Designing a nanobody against a YdhG-like protein from Listeriaceae

The target is a YdhG-like domain-containing protein from the bacterial family Listeriaceae, and the sequence used here may be a single domain of it. The site combines helical surface with neighbouring loops, and mixes hydrophobic side chains with polar and charged ones.

Target sequence: MTKIPDVTTYILNADEEAQPVMEVLRQIILETIPGLEEKISYNVPFYHYHGQFVGFSAHKQHISFGFGSDVVTAEMRSELEAKGYKLGKGTLQIKFNQAVPVAEIKTILKAKAVLNSEIERTKNNK

Starting binder, a 123-residue nanobody: QVQLQESGGGLVQAGDSLRLSCAASGRGFKFYTMGWFRQAPGKEREFVAASQKNTLYADSVKGRFTISRNNAKNTVYLQMNSLKPEDTAVYYCVASLITPEDLARGLTGYAYWGQGTQVTVSS

Predicted structure:
């Protein structure tokens, strides 16, 4: 599969174990920040909100949720890692046997949205 | 898509025990957080118990209720001991890919729900 036209098709083409995790993640993203643009960029589901926002991708044993900026507090990082989630600087991995951490994902989304809005506003004040 | 069917409700006396069952359809049952909520007449729906890797109980039922599951049978159970009149409610089975903690916080928009089964505890 060299080109996927939309997020619905991306999810349907994924392994059965990955599909419901991605459906929940998609729902969280769309509900938390109204007015997102949803599309396929970089061959994965990707969202635009005042610039590049968030995306996610299916891997062999996990979903990677990417937000690109370190908007996670040290406390949240510690709490998520204690629960067994893997975090990078701007990514969160959700294994198929792990529950989706809704409250933390919503916090990340809101923090990234504020960051994107502030960056865009600052660019326009020149 | 997950479909849930509760059973085992009924009328019992205070101090009795009752076991609720919930049969789930669909794939991936072992990955779901399974849980129970209840709604008494005139009250809001409230969290009772949930199980994934960890298990969580509402304070009002801790020590009296036990959630368990059989992944091979796609079934979750609620063993209710030392029942009180205030346990009278419609009991709902829920399934979700979110954490037991998030279900307990009321993030129920990410859950599939059963039809409910009535439990009535008389004095």
């Amino acid at each position: 599969m060299t080109k996927i036209p939309d997020v619905t098709t991306y999810i349907l083409n994924a392994d059965e174990e990955a599909q419901p995790v991605m459906e929940v993640l998609r729902q969280i993203i769309l509900e938390t920040i109204p007015g997102l643009e949803e599309k396929i960029s970089y061959n994965v589901p990707f969202y635009h909100y005042h610039g590049q926002f968030v995306g996610f991708s299916a891997h062999k044993q996990h979903i990677s949720f990417g937000f690109g900026s370190d908007v996670v507090t040290a406390e949240m990082r510690s709490e998520l890692e204690a629960k067994g989630y893997k975090l990078g600087k701007g990514t969160l991995q959700i294994k198929f046997n792990q529950a989706v951490p809704v409250a933390e994902i919503k916090t990340i989304l809101k923090a990234k949205a504020v960051l994107n809005s502030e960056i865009e506003r600052t660019k326009n004040n020149k | 898509q997950v479909q849930l069917q509760e059973s085992g409700g009924g009328l019992v006396q205070a101090g009795d025990s009752l076991r609720l069952s919930c049969a789930a359809s669909g794939r991936g049952f072992k990955f779901y957080t399974m849980g129970w909520f209840r709604q008494a007449p005139g009250k809001e729906r409230e969290f009772v118990a949930a199980s994934q890797k960890n298990t969580l109980y509402a304070d009002s039922v801790k020590g009296r209720f036990t959630i368990s599951r059989n992944n091979a049978k796609n079934t979750v159970y609620l063993q209710m001991n030392s029942l009180k009149p205030e346990d009278t409610a419609v009991y709902y089975c829920v399934a979700s890919l979110i954490t037991p903690e998030d279900l307990a916080r009321g993030l129920t928009g990410y859950a599939y729900w059963g039809q409910g089964t009535q439990v009535t505890v008389s004095s």

Residues are numbered sequentially along each chain, not by an antibody scheme, and CDR1 to CDR3 are the nanobody's binding loops. Nothing here is measured in a laboratory: both the structures and the outcomes are computed. Each trial makes a change to the best design so far, called the reference.

1. Q: Leu97, in the binder's CDR3, rests against target Pro20, Val21 and Val24 and shares a backbone hydrogen bond with Val100. Would L97V be a gain or a loss for binding? A: A predicted gain, so it enters the reference. Val97 keeps the hydrogen bond and the contacts with Pro20 and Val24, and trades packing against Val21 for Val100. A shorter, beta-branched side chain may fit better where the two backbones meet.

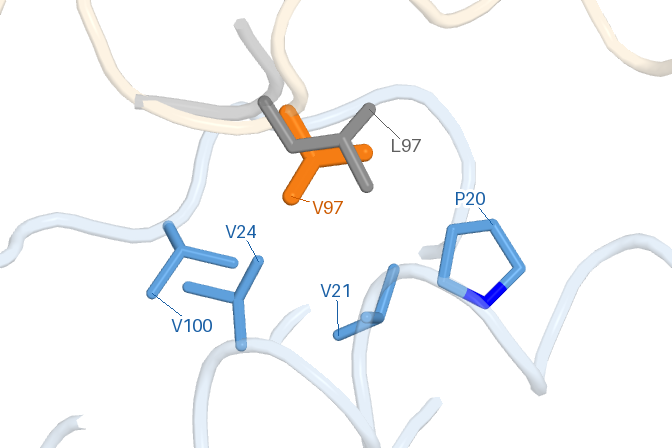
L97V beside target Pro20, Val21, Val24 and Val100, with the old side chain gray, the new one orange and the target's residues blue. In every panel, a dashed line is a polar contact in that particular model; some don't hold up in repeat predictions, and the text doesn't count them.

2. Q: Arg27, in CDR1, lies against target Glu16 and forms a salt bridge with it. Does R27N disrupt the association? A: No, predicted association is essentially unaffected, and the reference stays. Asn27 hydrogen-bonds to Glu16, which suggests that a neutral polar group can stand in for the positive charge.

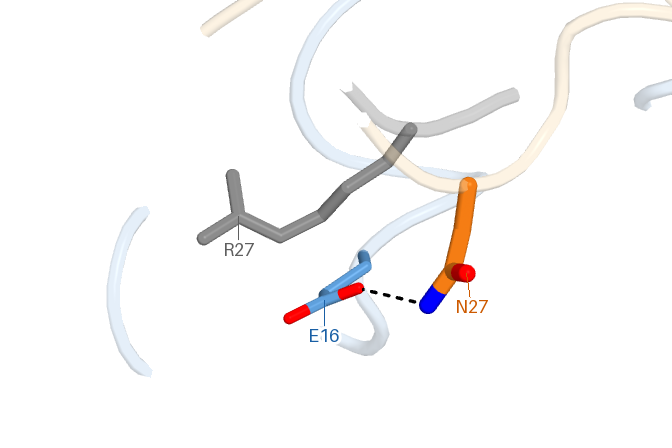
R27N beside target Glu16.

3. Q: With binder Arg27 still paired to target Glu16, does R27H do anything to binding at all? A: Not really; it is neutral in the prediction, and arginine remains. His27 both touches Glu16 and hydrogen-bonds to it. Three quite different polar residues do about equally well here, so the salt bridge seems dispensable.

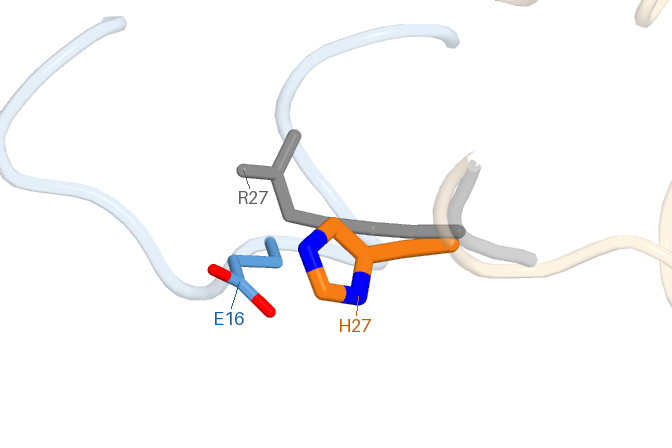
R27H beside target Glu16.

4. Q: Phe31, in CDR1, sits against target Glu17, Phe96 and Asn97. Is it correct to say that F31Y outperforms the reference? A: No, computed performance is on par, and Phe31 stays. Tyr31 meets the same residues. The shared ring probably does the work, with little added by the hydroxyl.

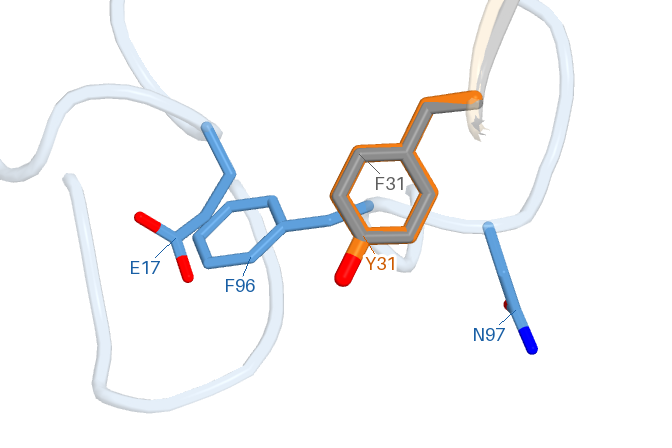
F31Y with target Glu17, Phe96 and Asn97.

5. Q: Asp102, in CDR3, touches target Val102 and hydrogen-bonds to its backbone, while lying near the like charge of target Glu104. What's the verdict on D102M? A: Unfavourable, with far weaker predicted binding, so Asp102 is retained. The variant cannot be placed reliably on the target, leaving its contacts unknown. Methionine removes the possible repulsion, but also a carboxylate well suited to accepting a backbone hydrogen bond, and that bond likely matters more.

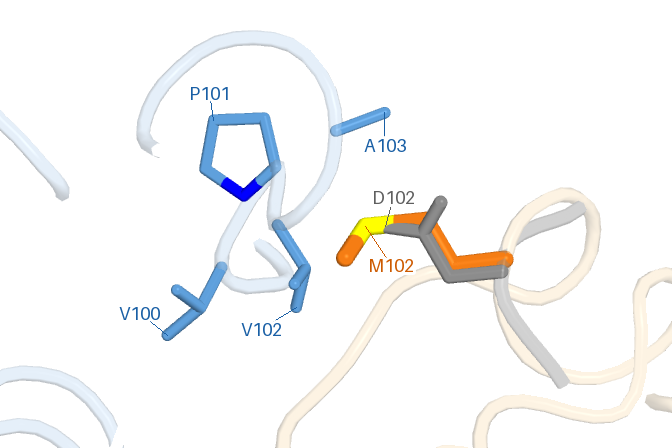
D102M laid onto the earlier design's pose, with target Val100, Pro101, Val102 and Ala103.

6. Q: Tyr110, in CDR3, lies across target Gln27, Ile28 and Val102 and hydrogen-bonds to Glu31. Would the Y110Q variant bind more weakly than the reference, or more strongly? A: Much more weakly, by prediction, and the change is dropped. No trustworthy bound arrangement emerges. Glutamine can form hydrogen bonds, but presumably cannot replace the broad packing face of the ring.

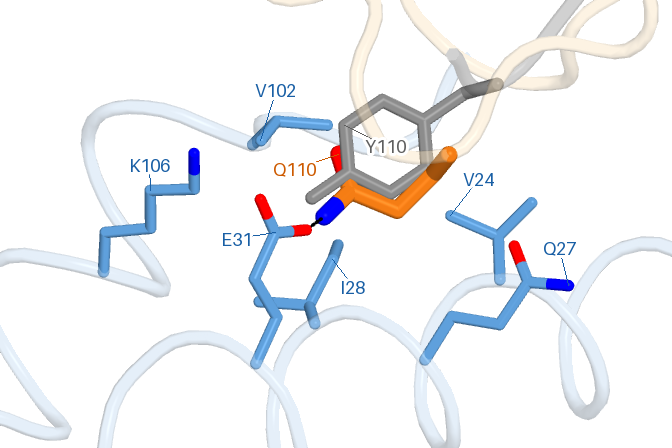
Y110Q with target Val24, Gln27, Ile28, Glu31, Val102 and Lys106.

7. Q: Gly28, in CDR1, makes no consistent contact with the target. Would G28V be a gain or a loss? A: A large predicted gain, and the reference now carries L97V/G28V. Val28 has no consistent contact either, although binder Asp102 gains a hydrogen bond to the backbone of target Ala103. Local contacts do not explain the result. One possibility is that replacing a flexible glycine steadies CDR1 in a useful shape.

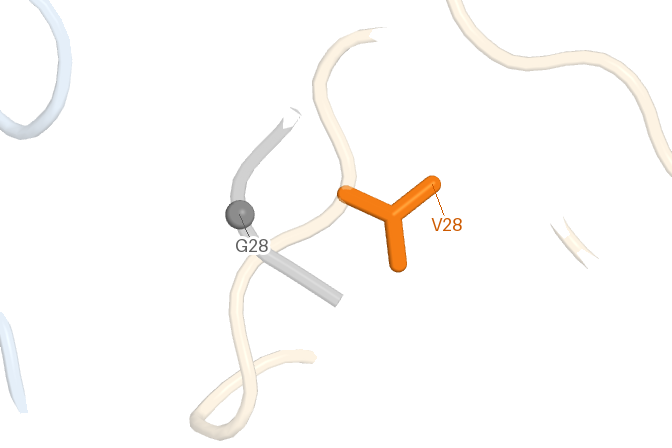
G28V with the old binder laid onto the new pose, and no target residue near enough to draw.

8. Q: Binder Tyr110 now touches target Val24 as well as Gln27, Ile28 and Val102, and still bonds to Glu31. Does Y110T disrupt the association? A: Yes, modelled association is severely disrupted, and tyrosine stays. Thr110 reaches only Val24, and the backbone of binder Gly109 loses its hydrogen bond to target Gln27. Threonine appears too short to span this patch, and the neighbouring backbone may shift as a result.

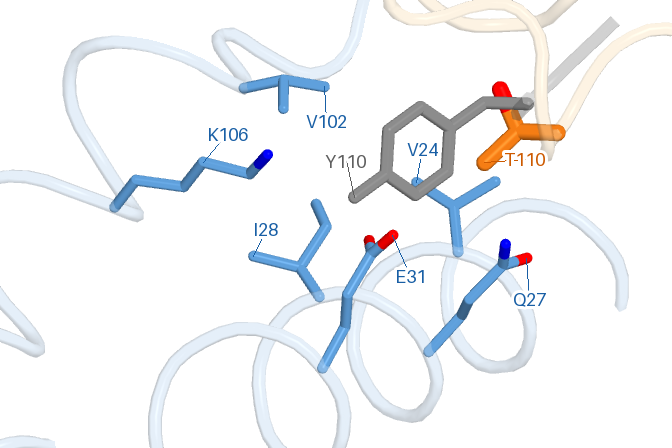
Y110T with target Val24, Gln27, Ile28, Glu31, Val102 and Lys106.

9. Q: The ring of binder Phe31 still meets target Glu17, Phe96 and Asn97. Does F31L do anything to binding? A: Yes, it is predicted to weaken it, and is not kept. Leu31 has the same partners, and binder Val28 even picks up a contact with target Glu17, so the contacts alone do not account for the loss. Since tyrosine is tolerated, a flat aromatic ring probably fits this surface better than a branched chain.

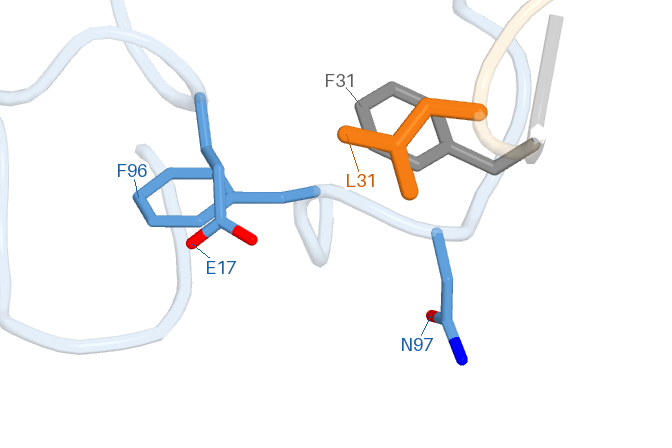
F31L with target Glu17, Phe96 and Asn97.

10. Q: Binder Val97 nestles against target Pro20, Val24 and Val100 and bonds to the backbone of Val100. Is it correct to say that the reversion V97L outperforms the reference? A: No, it falls far short in the prediction, and valine remains. Leu97 keeps the backbone bond and swaps packing against Val100 for Val21. Elsewhere, binder Tyr32 loses target Pro20, binder Tyr110 loses target Val24, and binder Asp102 loses its bond to target Ala103. The longer side chain may prop the surfaces apart, which would agree with trial 1.

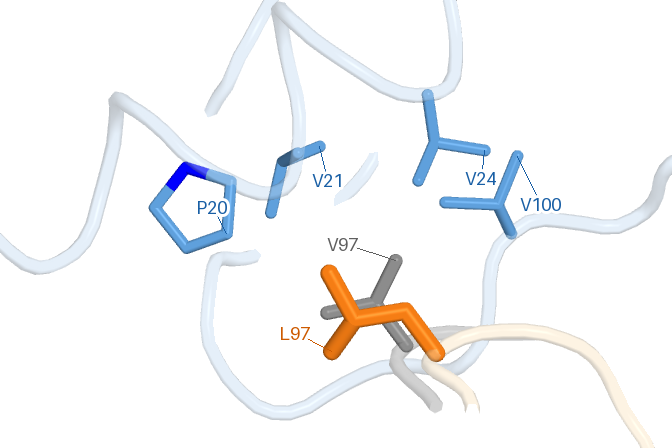
V97L with target Pro20, Val21, Val24 and Val100.

11. Q: Ile98, in CDR3, presses against target Val102. What's the verdict on I98L? A: Strongly unfavourable for predicted binding, so Ile98 stays. The variant's position on the target is too uncertain to read contacts from. Leucine matches isoleucine in size and is similarly hydrophobic, so the position of the branch probably matters, either for packing or for the shape of the loop.

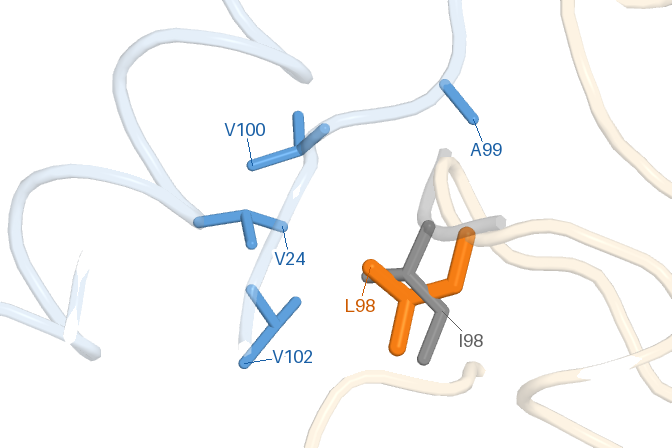
I98L with target Val24, Ala99, Val100 and Val102.

12. Q: Binder Tyr110 covers target Val24, Gln27, Ile28 and Val102, and its hydrogen-bond partner Glu31 is acidic. Would Y110K make binding weaker or stronger? A: Far weaker is the expectation, and the reference is unchanged. The model gives no dependable placement. Lysine could in principle pair with Glu31, but like glutamine and threonine it lacks the aromatic ring that this patch seems to need.

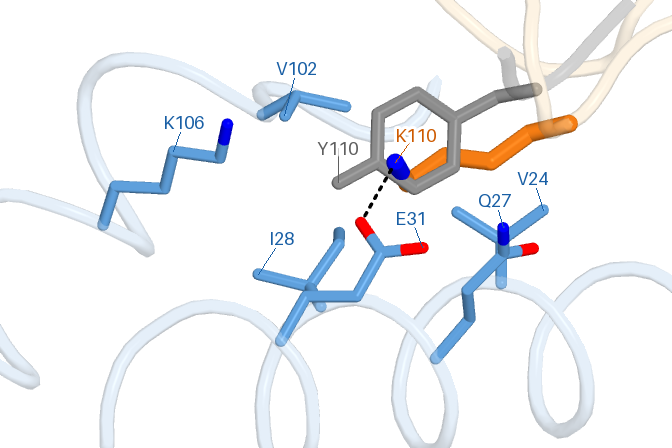
Y110K with target Val24, Gln27, Ile28, Glu31, Val102 and Lys106.

13. Q: Tyr32, in CDR1, leans on target Pro20. Would Y32G be a gain or a loss? A: A predicted loss, so it is set aside. Gly32 makes no lasting contact with the target. Aromatic rings often stack well on proline, and glycine gives up that packing while possibly loosening the loop.

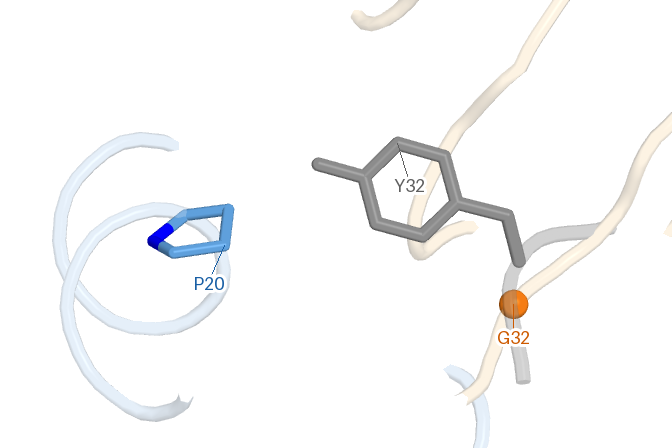
Y32G beside target Pro20.

14. Q: Starting again from binder Tyr32 against target Pro20, does Y32R disrupt the association? A: Yes, the computed disruption is large, and Tyr32 stays. Arg32 hydrogen-bonds to the backbone of target Phe96 but no longer rests on Pro20. The setback exceeds that of glycine, which suggests that a long, charged side chain carries a cost here beyond the missing ring.

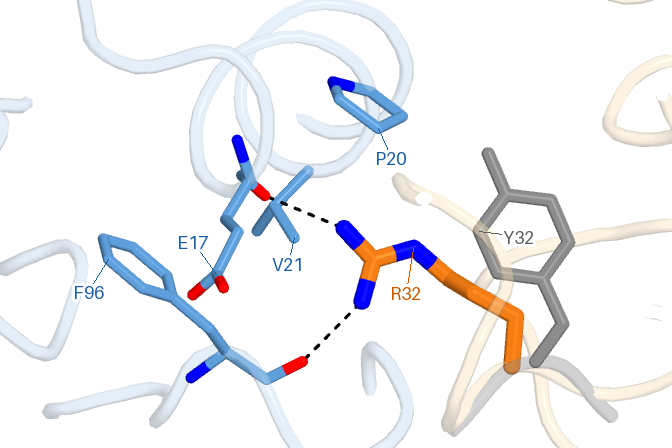
Y32R with target Glu17, Pro20, Val21 and Phe96.

15. Q: Leu107, in CDR3, touches only Val102 on the target. Does L107F do anything to binding? A: Yes, it strengthens predicted binding, and the reference becomes L97V/G28V/L107F. Phe107 keeps Val102 and also reaches target Ala103 and Lys106. The larger ring likely covers more of this helix, perhaps including the hydrocarbon stem of the lysine.

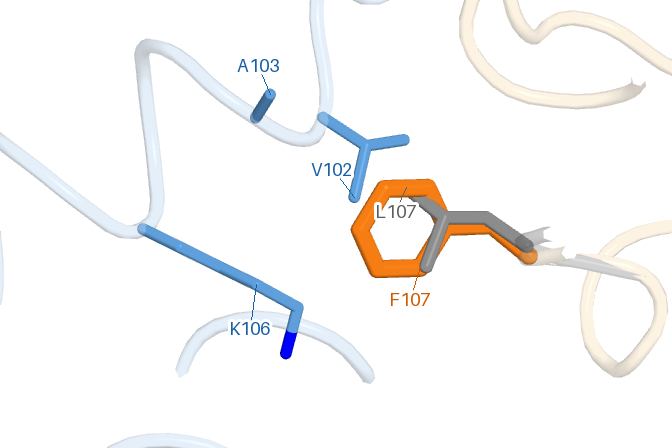
L107F with target Val102, Ala103 and Lys106.

16. Q: Thr99, in CDR3, touches target Ala99 and shares a backbone hydrogen bond with Val100. Is it correct to say that T99L outperforms the reference? A: Yes, it does in the prediction, and the change is carried forward. Leu99 keeps both interactions and adds packing against target Pro101, while binder Glu101 gains a salt bridge with target Lys83. A larger nonpolar side chain plausibly suits the alanine and proline surface, and the new charge pair may also help.

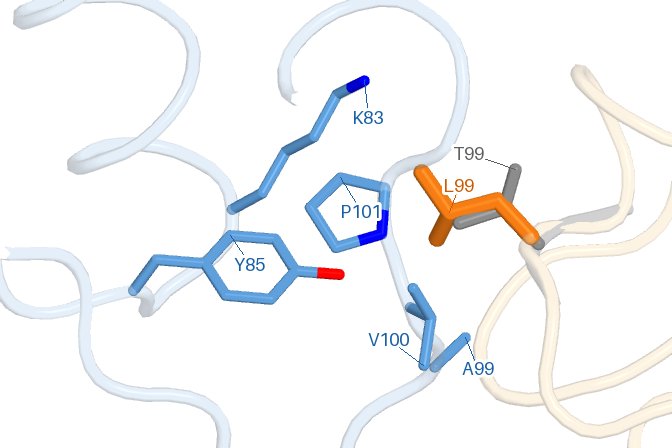
T99L with target Lys83, Tyr85, Ala99, Val100 and Pro101.

17. Q: Binder Leu99 now lies on target Ala99 and Pro101, with its backbone bonded to Val100. Would the L99W variant bind more weakly or more strongly? A: More weakly, the prediction says, so leucine stays. Trp99 still touches Ala99, and it contacts and hydrogen-bonds to target Tyr85, but gives up Pro101 and the backbone bond. Farther away, binder Phe29 loses target Pro20, binder Phe31 loses target Glu17, and Gln52 in CDR2 loses its bond to the backbone of target Asn97. The bulky indole seems to gain its new partner by shifting the binder.

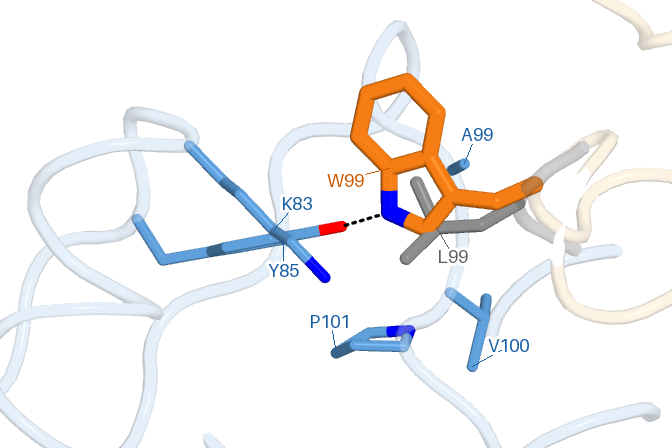
L99W with target Lys83, Tyr85, Ala99, Val100 and Pro101.

The best design overall is the one from trial 16, G28V/L97V/T99L/L107F. It is predicted to bind far better than the starting nanobody, and its interface is modelled with confidence.

Final sequence: QVQLQESGGGLVQAGDSLRLSCAASGRVFKFYTMGWFRQAPGKEREFVAASQKNTLYADSVKGRFTISRNNAKNTVYLQMNSLKPEDTAVYYCVASVILPEDLARGFTGYAYWGQGTQVTVSS

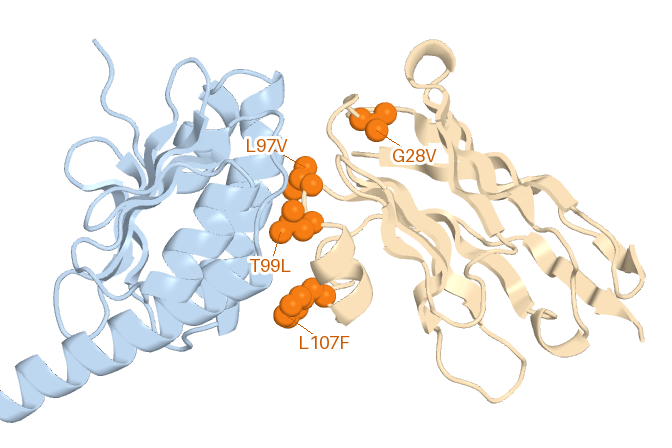
The whole final complex, with the target pale blue, the binder pale orange and the side chains that differ from the start as orange spheres.

The predictions favour a binder whose CDR3 pairs its backbone with target Val100 and surrounds that pairing with closely fitted hydrophobic side chains. On the binder, that means compact valine at 97, isoleucine at 98, leucine at 99 and phenylalanine at 107. They also favour keeping binder Asp102, which bonds to the backbone of target Val102 and Ala103 despite a nearby like charge, and binder Tyr110, which combines broad packing with hydrogen bonds to target Glu31 and, in the final model, Lys106.

In CDR1, the predictions favour aromatic rings at 31 and 32, and valine over glycine at 28, while position 27 accepts arginine, asparagine or histidine. They argue against leucine at 97 or 98, however conservative that looks, and against tryptophan at 99, methionine at 102, arginine at 32, and removing the ring at 31, 32 or 110.